# Nanobody swaps against an Agathobacter plasmid stabilization system protein

The target was a plasmid stabilization system protein from Agathobacter: MKYNVDISPDAKKELNNYISGAMEFGSESVSKILDAFDECICILETTPNAGFDKLKYIPAKYKVIHLWKHYWMIFQIYEDEHCVKIDYVIDDRQNYGRFVH

The starting nanobody, numbered sequentially rather than by an antibody scheme, was: QVQLVESGGGLVQAGGSLRLSCTASGYDFEIRYMAWYRQAPGKERELVAAIIRLGRIVYADSVKGRFTISRDNTKNTVSLQMDSLKPEDTAVYYCNARVRDIITGRRSRFWGQGTQVTVSS

Here is the predicted structure of the unmutated complex.
Amino acid sequence: MKYNVDISPDAKKELNNYISGAMEFGSESVSKILDAFDECICILETTPNAGFDKLKYIPAKYKVIHLWKHYWMIFQIYEDEHCVKIDYVIDDRQNYGRFVH
Amino acid sequence: QVQLVESGGGLVQAGGSLRLSCTASGYDFEIRYMAWYRQAPGKERELVAAIIRLGRIVYADSVKGRFTISRDNTKNTVSLQMDSLKPEDTAVYYCNARVRDIITGRRSRFWGQGTQVTVSS
Repeated sequence: MKYNVDISPDAKKELNNYISGAMEFGSESVSKILDAFDECICILETTPNAGFDKLKYIPAKYKVIHLWKHYWMIFQIYEDEHCVKIDYVIDDRQNYGRFVH
Repeated sequence: QVQLVESGGGLVQAGGSLRLSCTASGYDFEIRYMAWYRQAPGKERELVAAIIRLGRIVYADSVKGRFTISRDNTKNTVSLQMDSLKPEDTAVYYCNARVRDIITGRRSRFWGQGTQVTVSS
């Protein structure tokens, strides 16, 4: 039984920015990001509750999953709807605590 | 084993259109995502467009607004509609698929043989 995974406009924008930046480093870098994103989606569809890494200054309602290198996806699980919503994609080198509410 | 079969390449005049198609065939597989790459002579292979889960579509800046990627999951087919073609779009276009074996769960990557697109001035 799979969760329905959805992605917010903000997270889409950040993901697209990350992919666009990686294009300058070649097709292998882009492929690795696409592969990592797909693997994260698979985890969120099947076992979103199993294990999580915590980042500083993230509100307790959120869970996090590592995407690739310094990038993380921040998500919530809505059990009533059997849904996972990816709210943000962040770079752990930024002051992301000021953007994540 | 999965095979990718490409079609639709050819010679076209600048401003023209082509539609590339790629169909995945094989046993006991699930397509995770599909993409088109291209490689011009003397250049590195580059992503042109990708269509991934959640309906996410990524385009290279150089093709945005001119190319449209679409996918038919029931036929395991990805298409690339290429409009307003420019000589700079001349390249070999490669279909790429990230695939999961339904039996083993293993992920692998497959490439097509490539199809030549030539845009004349």

All structures and effects on binding were computational predictions, and none was measured.

## CDR contacts along the target's Leu34 to Glu45 stretch

The swap I52S, in CDR2, underperformed the starting design by a wide margin in silico. Binder Ile52 had rested against target Leu34 and Phe37, and with serine the nanobody could not be placed reliably. Serine was probably too small and polar for this hydrophobic patch.

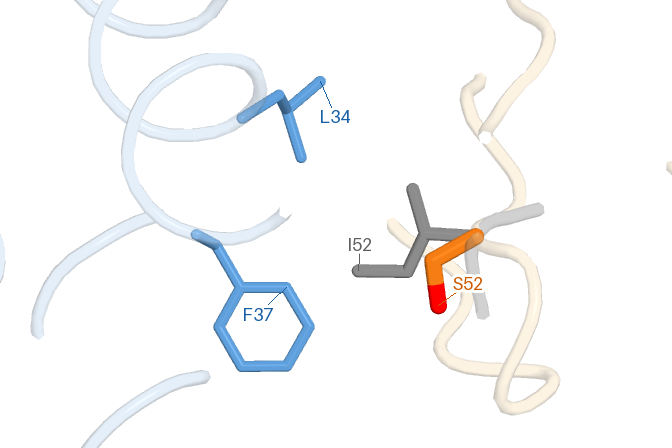
I52S is shown with target Leu34 and Phe37, with the old side chain gray, the new one orange and target residues blue. Here and below, any dashes link polar atoms that lie close in one sampled model; a bond that most other predictions lack is treated as absent in the text.

Combining R32V in CDR1 with R109Q in CDR3 also underperformed badly. The arginines had formed salt bridges to target Asp38 and Asp35, respectively, and no dependable complex emerged without them. Removing positive charge from an acidic surface was a plausible cause, though neither swap was tried alone.

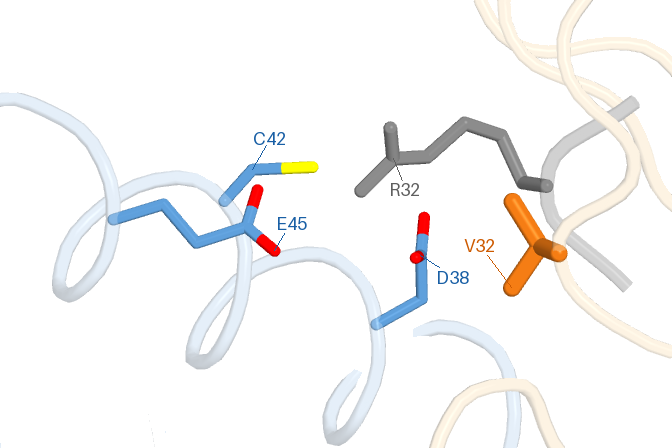
R32V is shown beside target Asp38, Cys42 and Glu45.

A design with R53H in CDR2 and R107Y in CDR3 fell far below the start. Binder Arg53 had paired with target Glu45, while binder Arg107 had paired with Asp38 and touched Cys42. The new placement was uncertain, but neither ring would be expected to replace those charges.

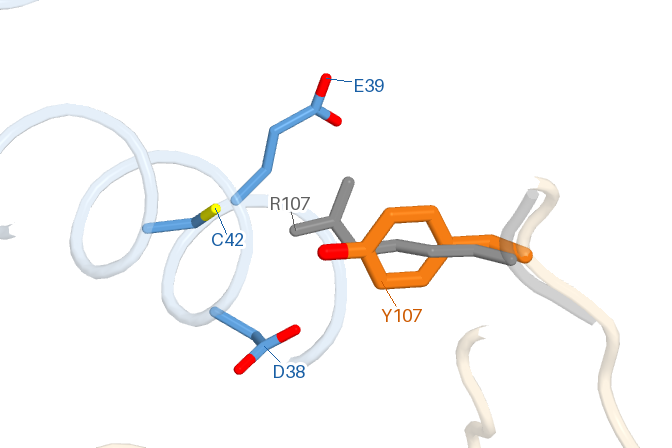
R107Y is laid onto the earlier design's pose near target Asp38, Glu39 and Cys42.

Y33L in CDR1, together with R53F, underperformed the start. Binder Leu33 kept the tyrosine's contact with target Leu34 but lost its hydrogen bond to Asp35. Binder Phe53 traded the salt bridge to target Glu45 for packing against Val5 and Ile41, and binder Ile52 lost touch with Leu34. The added hydrophobic contact apparently did not repay these losses.

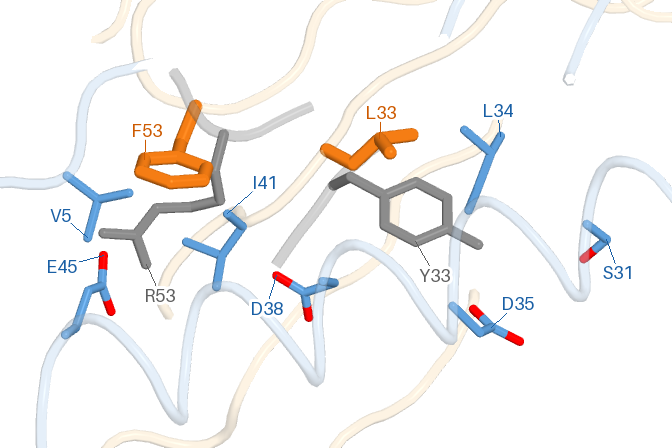
R53F and Y33L appear with target Val5, Leu34, Asp35, Ile41 and Glu45.

R32L alone performed on a par with the start and was not kept. Leucine still lay against target Asp38, giving up the salt bridge but also removing a positive charge near target Lys2. Those effects may have cancelled.

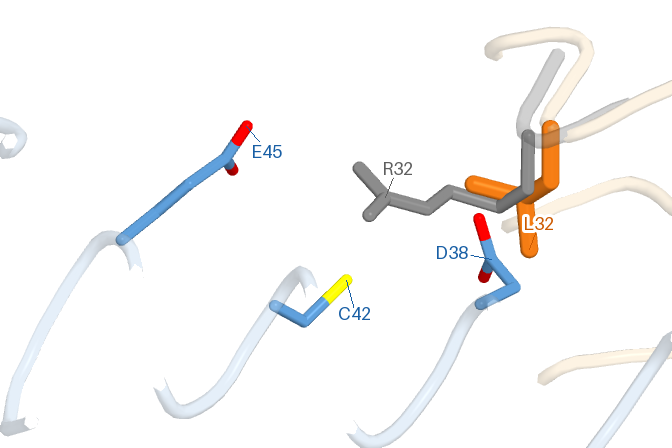
R32L is drawn with target Asp38, Cys42 and Glu45.

## Target Asp35 and the CDR1 loop

In CDR3, R98Q underperformed the starting design. Binder Arg98 had leaned on target Asp35 and formed a salt bridge with it, whereas the glutamine variant had no well-defined binding mode. A neutral amide was probably a poor substitute for the charge.

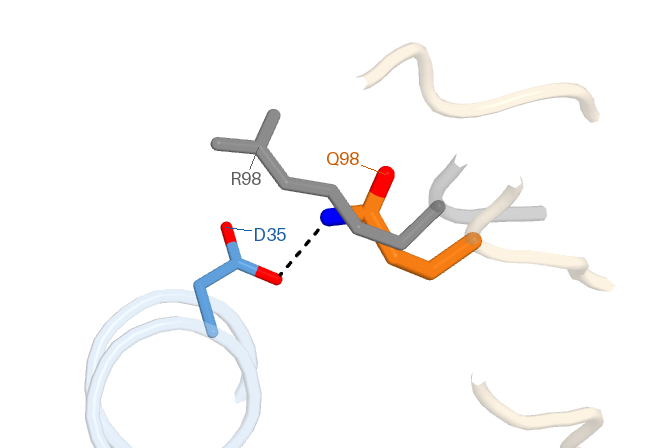
R98Q is shown next to target Asp35.

The CDR1 swap E30W underperformed severely. Binder Glu30 had made no consistent contact with the target, and the tryptophan variant could not be placed with confidence, so the contacts did not explain the loss.

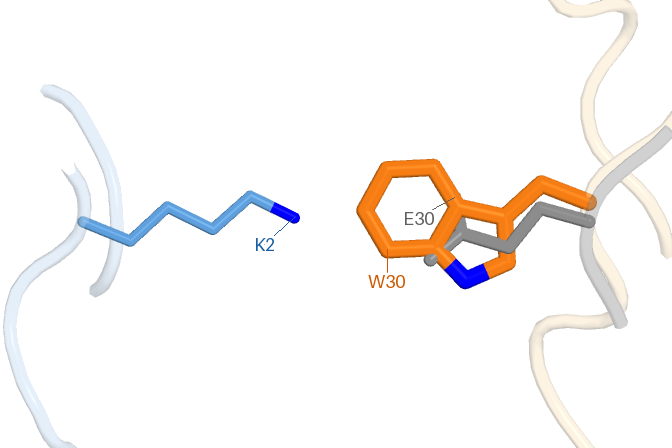
E30W is overlaid on the earlier design's pose near target Lys2.

F29Y with Y33H, both in CDR1, likewise trailed the start by a long way. Binder Phe29 had no steady target partner, but Tyr33 had touched target Leu34 and hydrogen-bonded to Asp35. Histidine may have been too short to do both, although the unsettled model could not confirm this or separate the swaps.

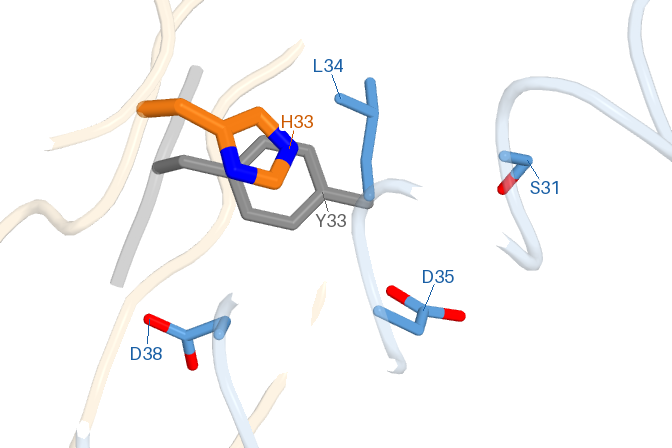
Y33H appears among target Ser31, Leu34, Asp35 and Asp38.

Pairing R32Y with Y33R produced another large drop in silico. The old residues had supplied a salt bridge to target Asp38, packing against Leu34 and a hydrogen bond to Asp35. Moving the positive charge one position along preserved the loop's net charge but gave no reliable complex, suggesting that side-chain placement mattered too.

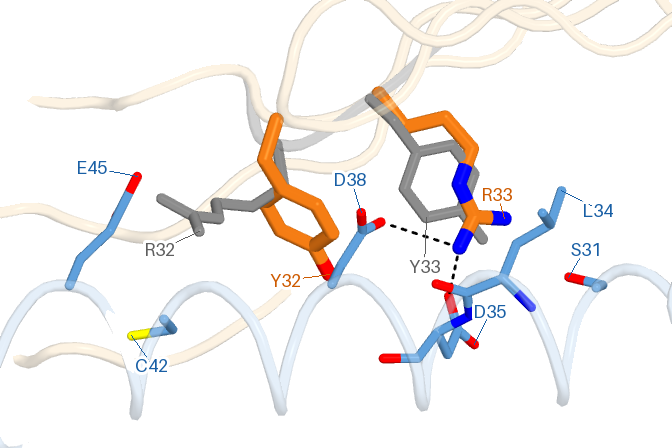
Y33R and R32Y are shown with target Leu34, Asp35, Asp38 and Glu45.

With R98Y, the nanobody underperformed the start. Tyrosine lay against target Asp35 and Asp38 and hydrogen-bonded to Glu39, but the salt bridge to Asp35 was gone. As with glutamine, the result suggested that this position needed its charge.

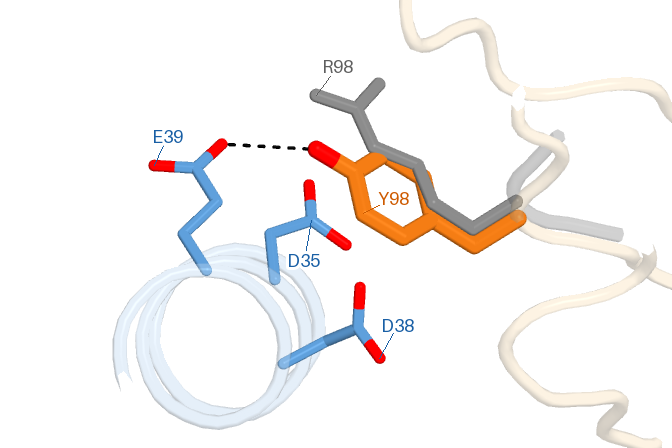
R98Y is drawn beside target Asp35, Asp38 and Glu39.

Y33H combined with R109K also underperformed. Binder Tyr33 and Arg109 had both engaged target Asp35, and their replacements left the binding mode unresolved. Lysine preserved the charge, so altered reach or hydrogen bonding at either position may have been responsible.

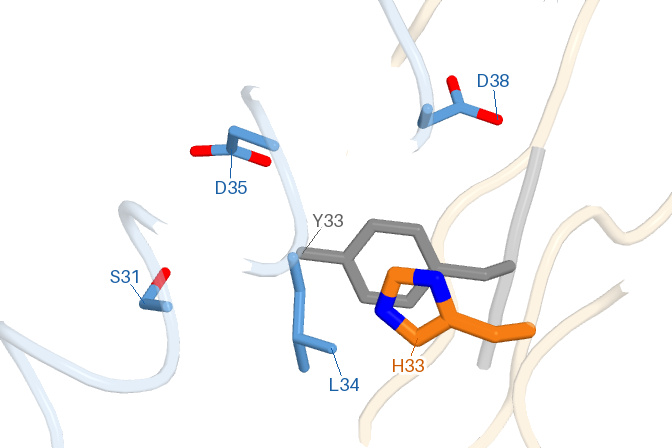
Y33H is shown with target Ser31, Leu34, Asp35 and Asp38.

## CDR2 and the target's Lys12 to Ile19 helix

R56F, in CDR2, outperformed the start by a wide margin in silico. Binder Arg56 had pressed against target Lys12, putting like charges together. Phenylalanine kept that contact and also reached target Leu15, Asn16, Ile19 and Phe37. It probably helped both by relieving repulsion and by covering a largely hydrophobic patch between helices. This became the best design so far, and later designs carried R56F.

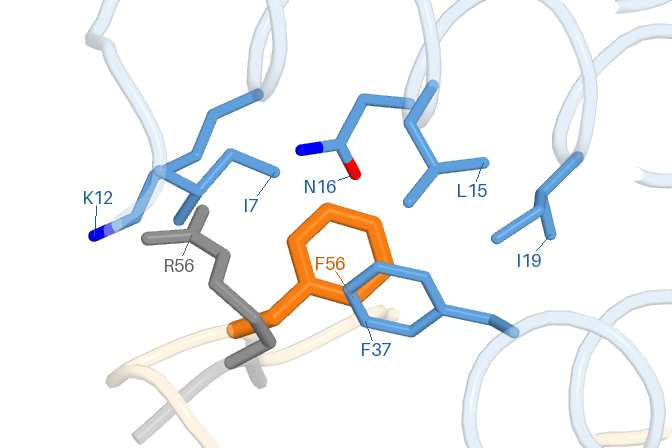
R56F is shown among target Ile7, Lys12, Leu15, Asn16, Ile19 and Phe37.

## The acidic face around target Asp35, Asp38 and Glu39

Adding R32L and R107Q gave a design that greatly underperformed the best design so far. Both arginines had formed salt bridges to target Asp38. Binder Leu32 kept only packing there, and Gln107 merely grazed target Glu39 and Cys42. Binder Arg53 picked up Asp38, while Phe56 exchanged target Ile19 for Ile7. Since R32L had been neutral in the starting design, R107Q or the combined loss of charge was the likelier cause.

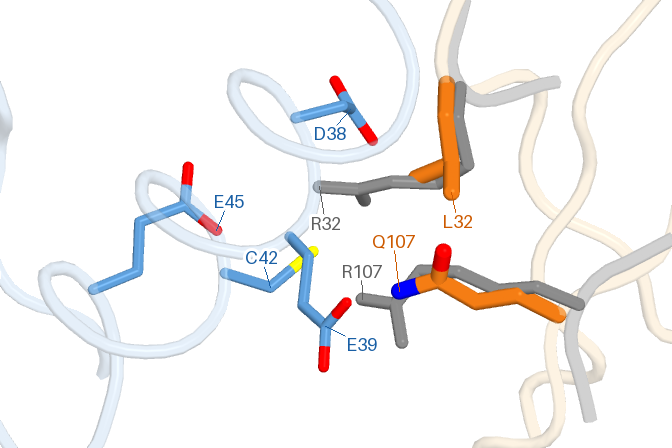
R107Q and R32L appear with target Asp38, Glu39, Cys42 and Glu45.

Y33R on its own underperformed the best design so far. Arginine kept the contact with target Leu34, replaced the hydrogen bond to Asp35 with a salt bridge, and hydrogen-bonded to Ser31. However, binder framework residues Tyr37 and Arg45 lost their contacts around target Ser27 and Ser31. That rearrangement may have cost more than the new bonds, here and elsewhere, supplied.

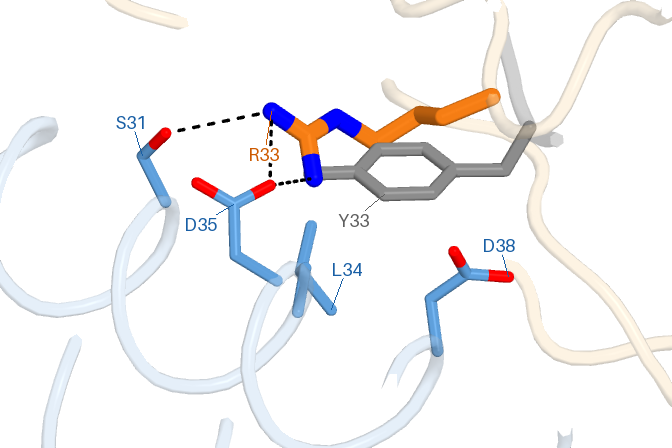
Y33R is drawn with target Ser31, Leu34, Asp35 and Asp38.

The CDR3 pair R107K and R109H underperformed as well. Binder Lys107 paired with target Glu39 where arginine had paired with Asp38, and binder His109 lost the salt bridge to Asp35 without finding a steady partner. Binder Tyr37 also lost its hydrogen bond to target Ser31. Poorer matching of the acidic face was a likely explanation.

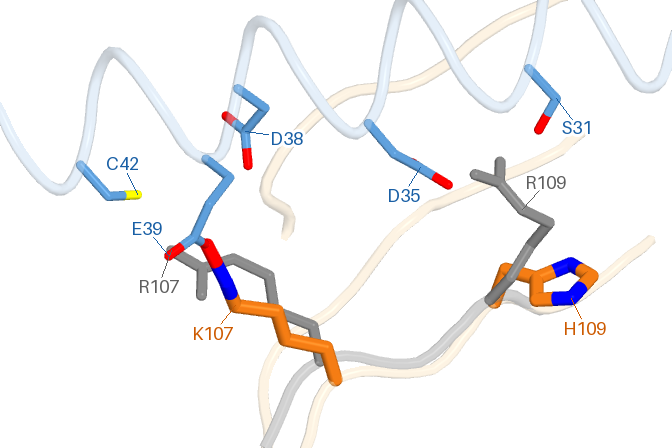
R107K and R109H are shown near target Ser31, Asp35, Asp38 and Glu39.

## CDR2 and CDR3 around target Leu34, Asp35 and Phe37

A50S, in CDR2, underperformed the best design so far. Alanine and serine both only brushed target Leu34, so the direct contacts did not explain the result. A hydroxyl may have been unwelcome beside that leucine, and among other shifts, binder Arg53 lost contact with target Ile41.

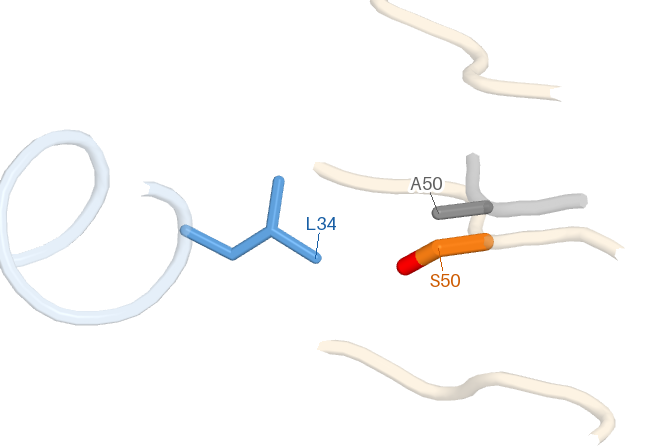
A50S is shown beside target Leu34.

I52T with R109K ran level with the best design so far and was not carried forward. Binder Thr52 lost target Leu34 but held Phe37, perhaps because threonine, unlike serine, retains a branch and a methyl group. Binder Lys109 kept the salt bridge to target Asp35 and added a hydrogen bond to Ser31, while binder Tyr37 lost its own bond to that serine. Gains and losses appeared to balance.

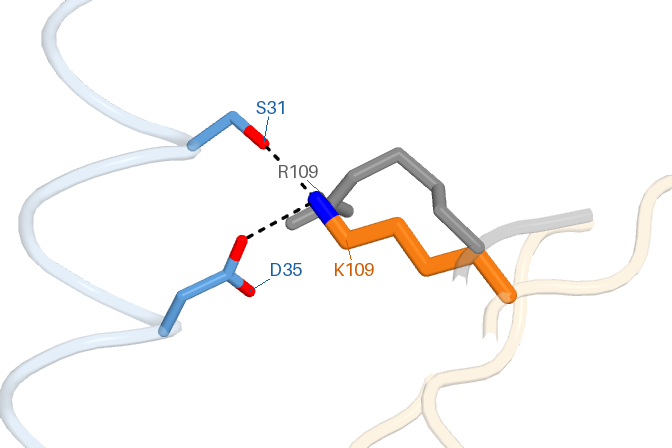
R109K is drawn with target Ser31 and Asp35.

I52T with L54I, both in CDR2, outperformed the best design so far in silico, and both swaps were kept. Binder Thr52 again held target Phe37 without Leu34. Binder Leu54 had contacted target Val5, Ile7 and Ile41, with a backbone hydrogen bond to Lys12, whereas isoleucine sat against Phe37 and Ile41. Binder Arg32 moved its salt bridge from target Asp38 to Glu39, and binder Tyr33 traded its hydrogen bond to Asp35 for a backbone one with Asp38. A closer fit around Phe37 may have helped, but L54I was never tried alone.

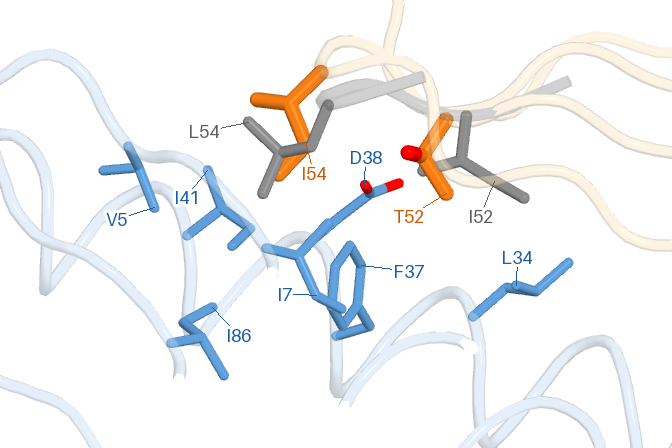
L54I and I52T appear with target Val5, Ile7, Leu34, Phe37 and Ile41.

Made on that design, V58L in CDR2 with R98D in CDR3 underperformed it heavily. Binder Leu58 touched target Ile19 just as valine had, while binder Asp98 replaced the salt bridge to target Asp35 with a close pair of negative charges. Repulsion was the likelier cause, in line with the other losses at position 98, though V58L may have contributed.

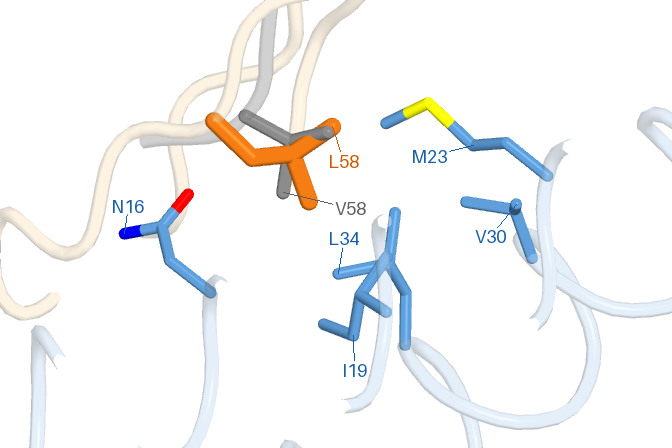
V58L is shown with target Asn16, Ile19, Met23, Val30 and Leu34.

## The whole interface

The best design overall carried I52T, L54I and R56F. It far outperformed the start in silico, and its interface was predicted with confidence.

Its sequence was: QVQLVESGGGLVQAGGSLRLSCTASGYDFEIRYMAWYRQAPGKERELVAAITRIGFIVYADSVKGRFTISRDNTKNTVSLQMDSLKPEDTAVYYCNARVRDIITGRRSRFWGQGTQVTVSS

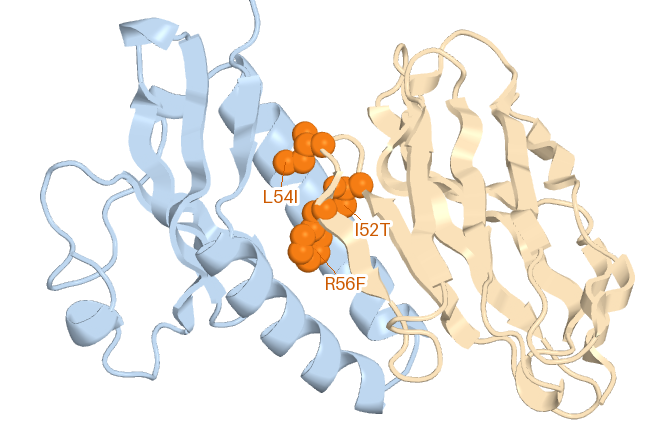
The final complex is shown with the target pale blue, the binder pale orange and the side chains that differ from the start as orange spheres.

The predictions favored a binder that covered the target's hydrophobic patch with CDR2. The clearest gain came from an aromatic ring at binder position 56, which in the final model lay among target Lys12, Leu15, Asn16, Ile19, Leu34 and Phe37. Branched side chains at binder positions 52 and 54 also met Phe37, and binder Val58 covered Ile19.

Along the acidic face, the predictions favored well-placed positive charges. In the final model, binder Arg98 paired with target Asp35, Arg53 with Glu45, Arg32 with Glu39, and Arg109 with Glu28. Position 32 had tolerated leucine, and position 109 lysine in one pairing, but every design that replaced Arg98 underperformed. Tyrosine remained the preferred residue at binder position 33, against target Leu34, Asp35 and Asp38, while framework Tyr37 and Leu47 held the target's Ser27 to Ser31 region.

The predictions argued against a positive charge beside target Lys12, a negative one beside Asp35, serine at binder position 50 or 52, tryptophan at position 30, and removing the acid-facing arginines in pairs.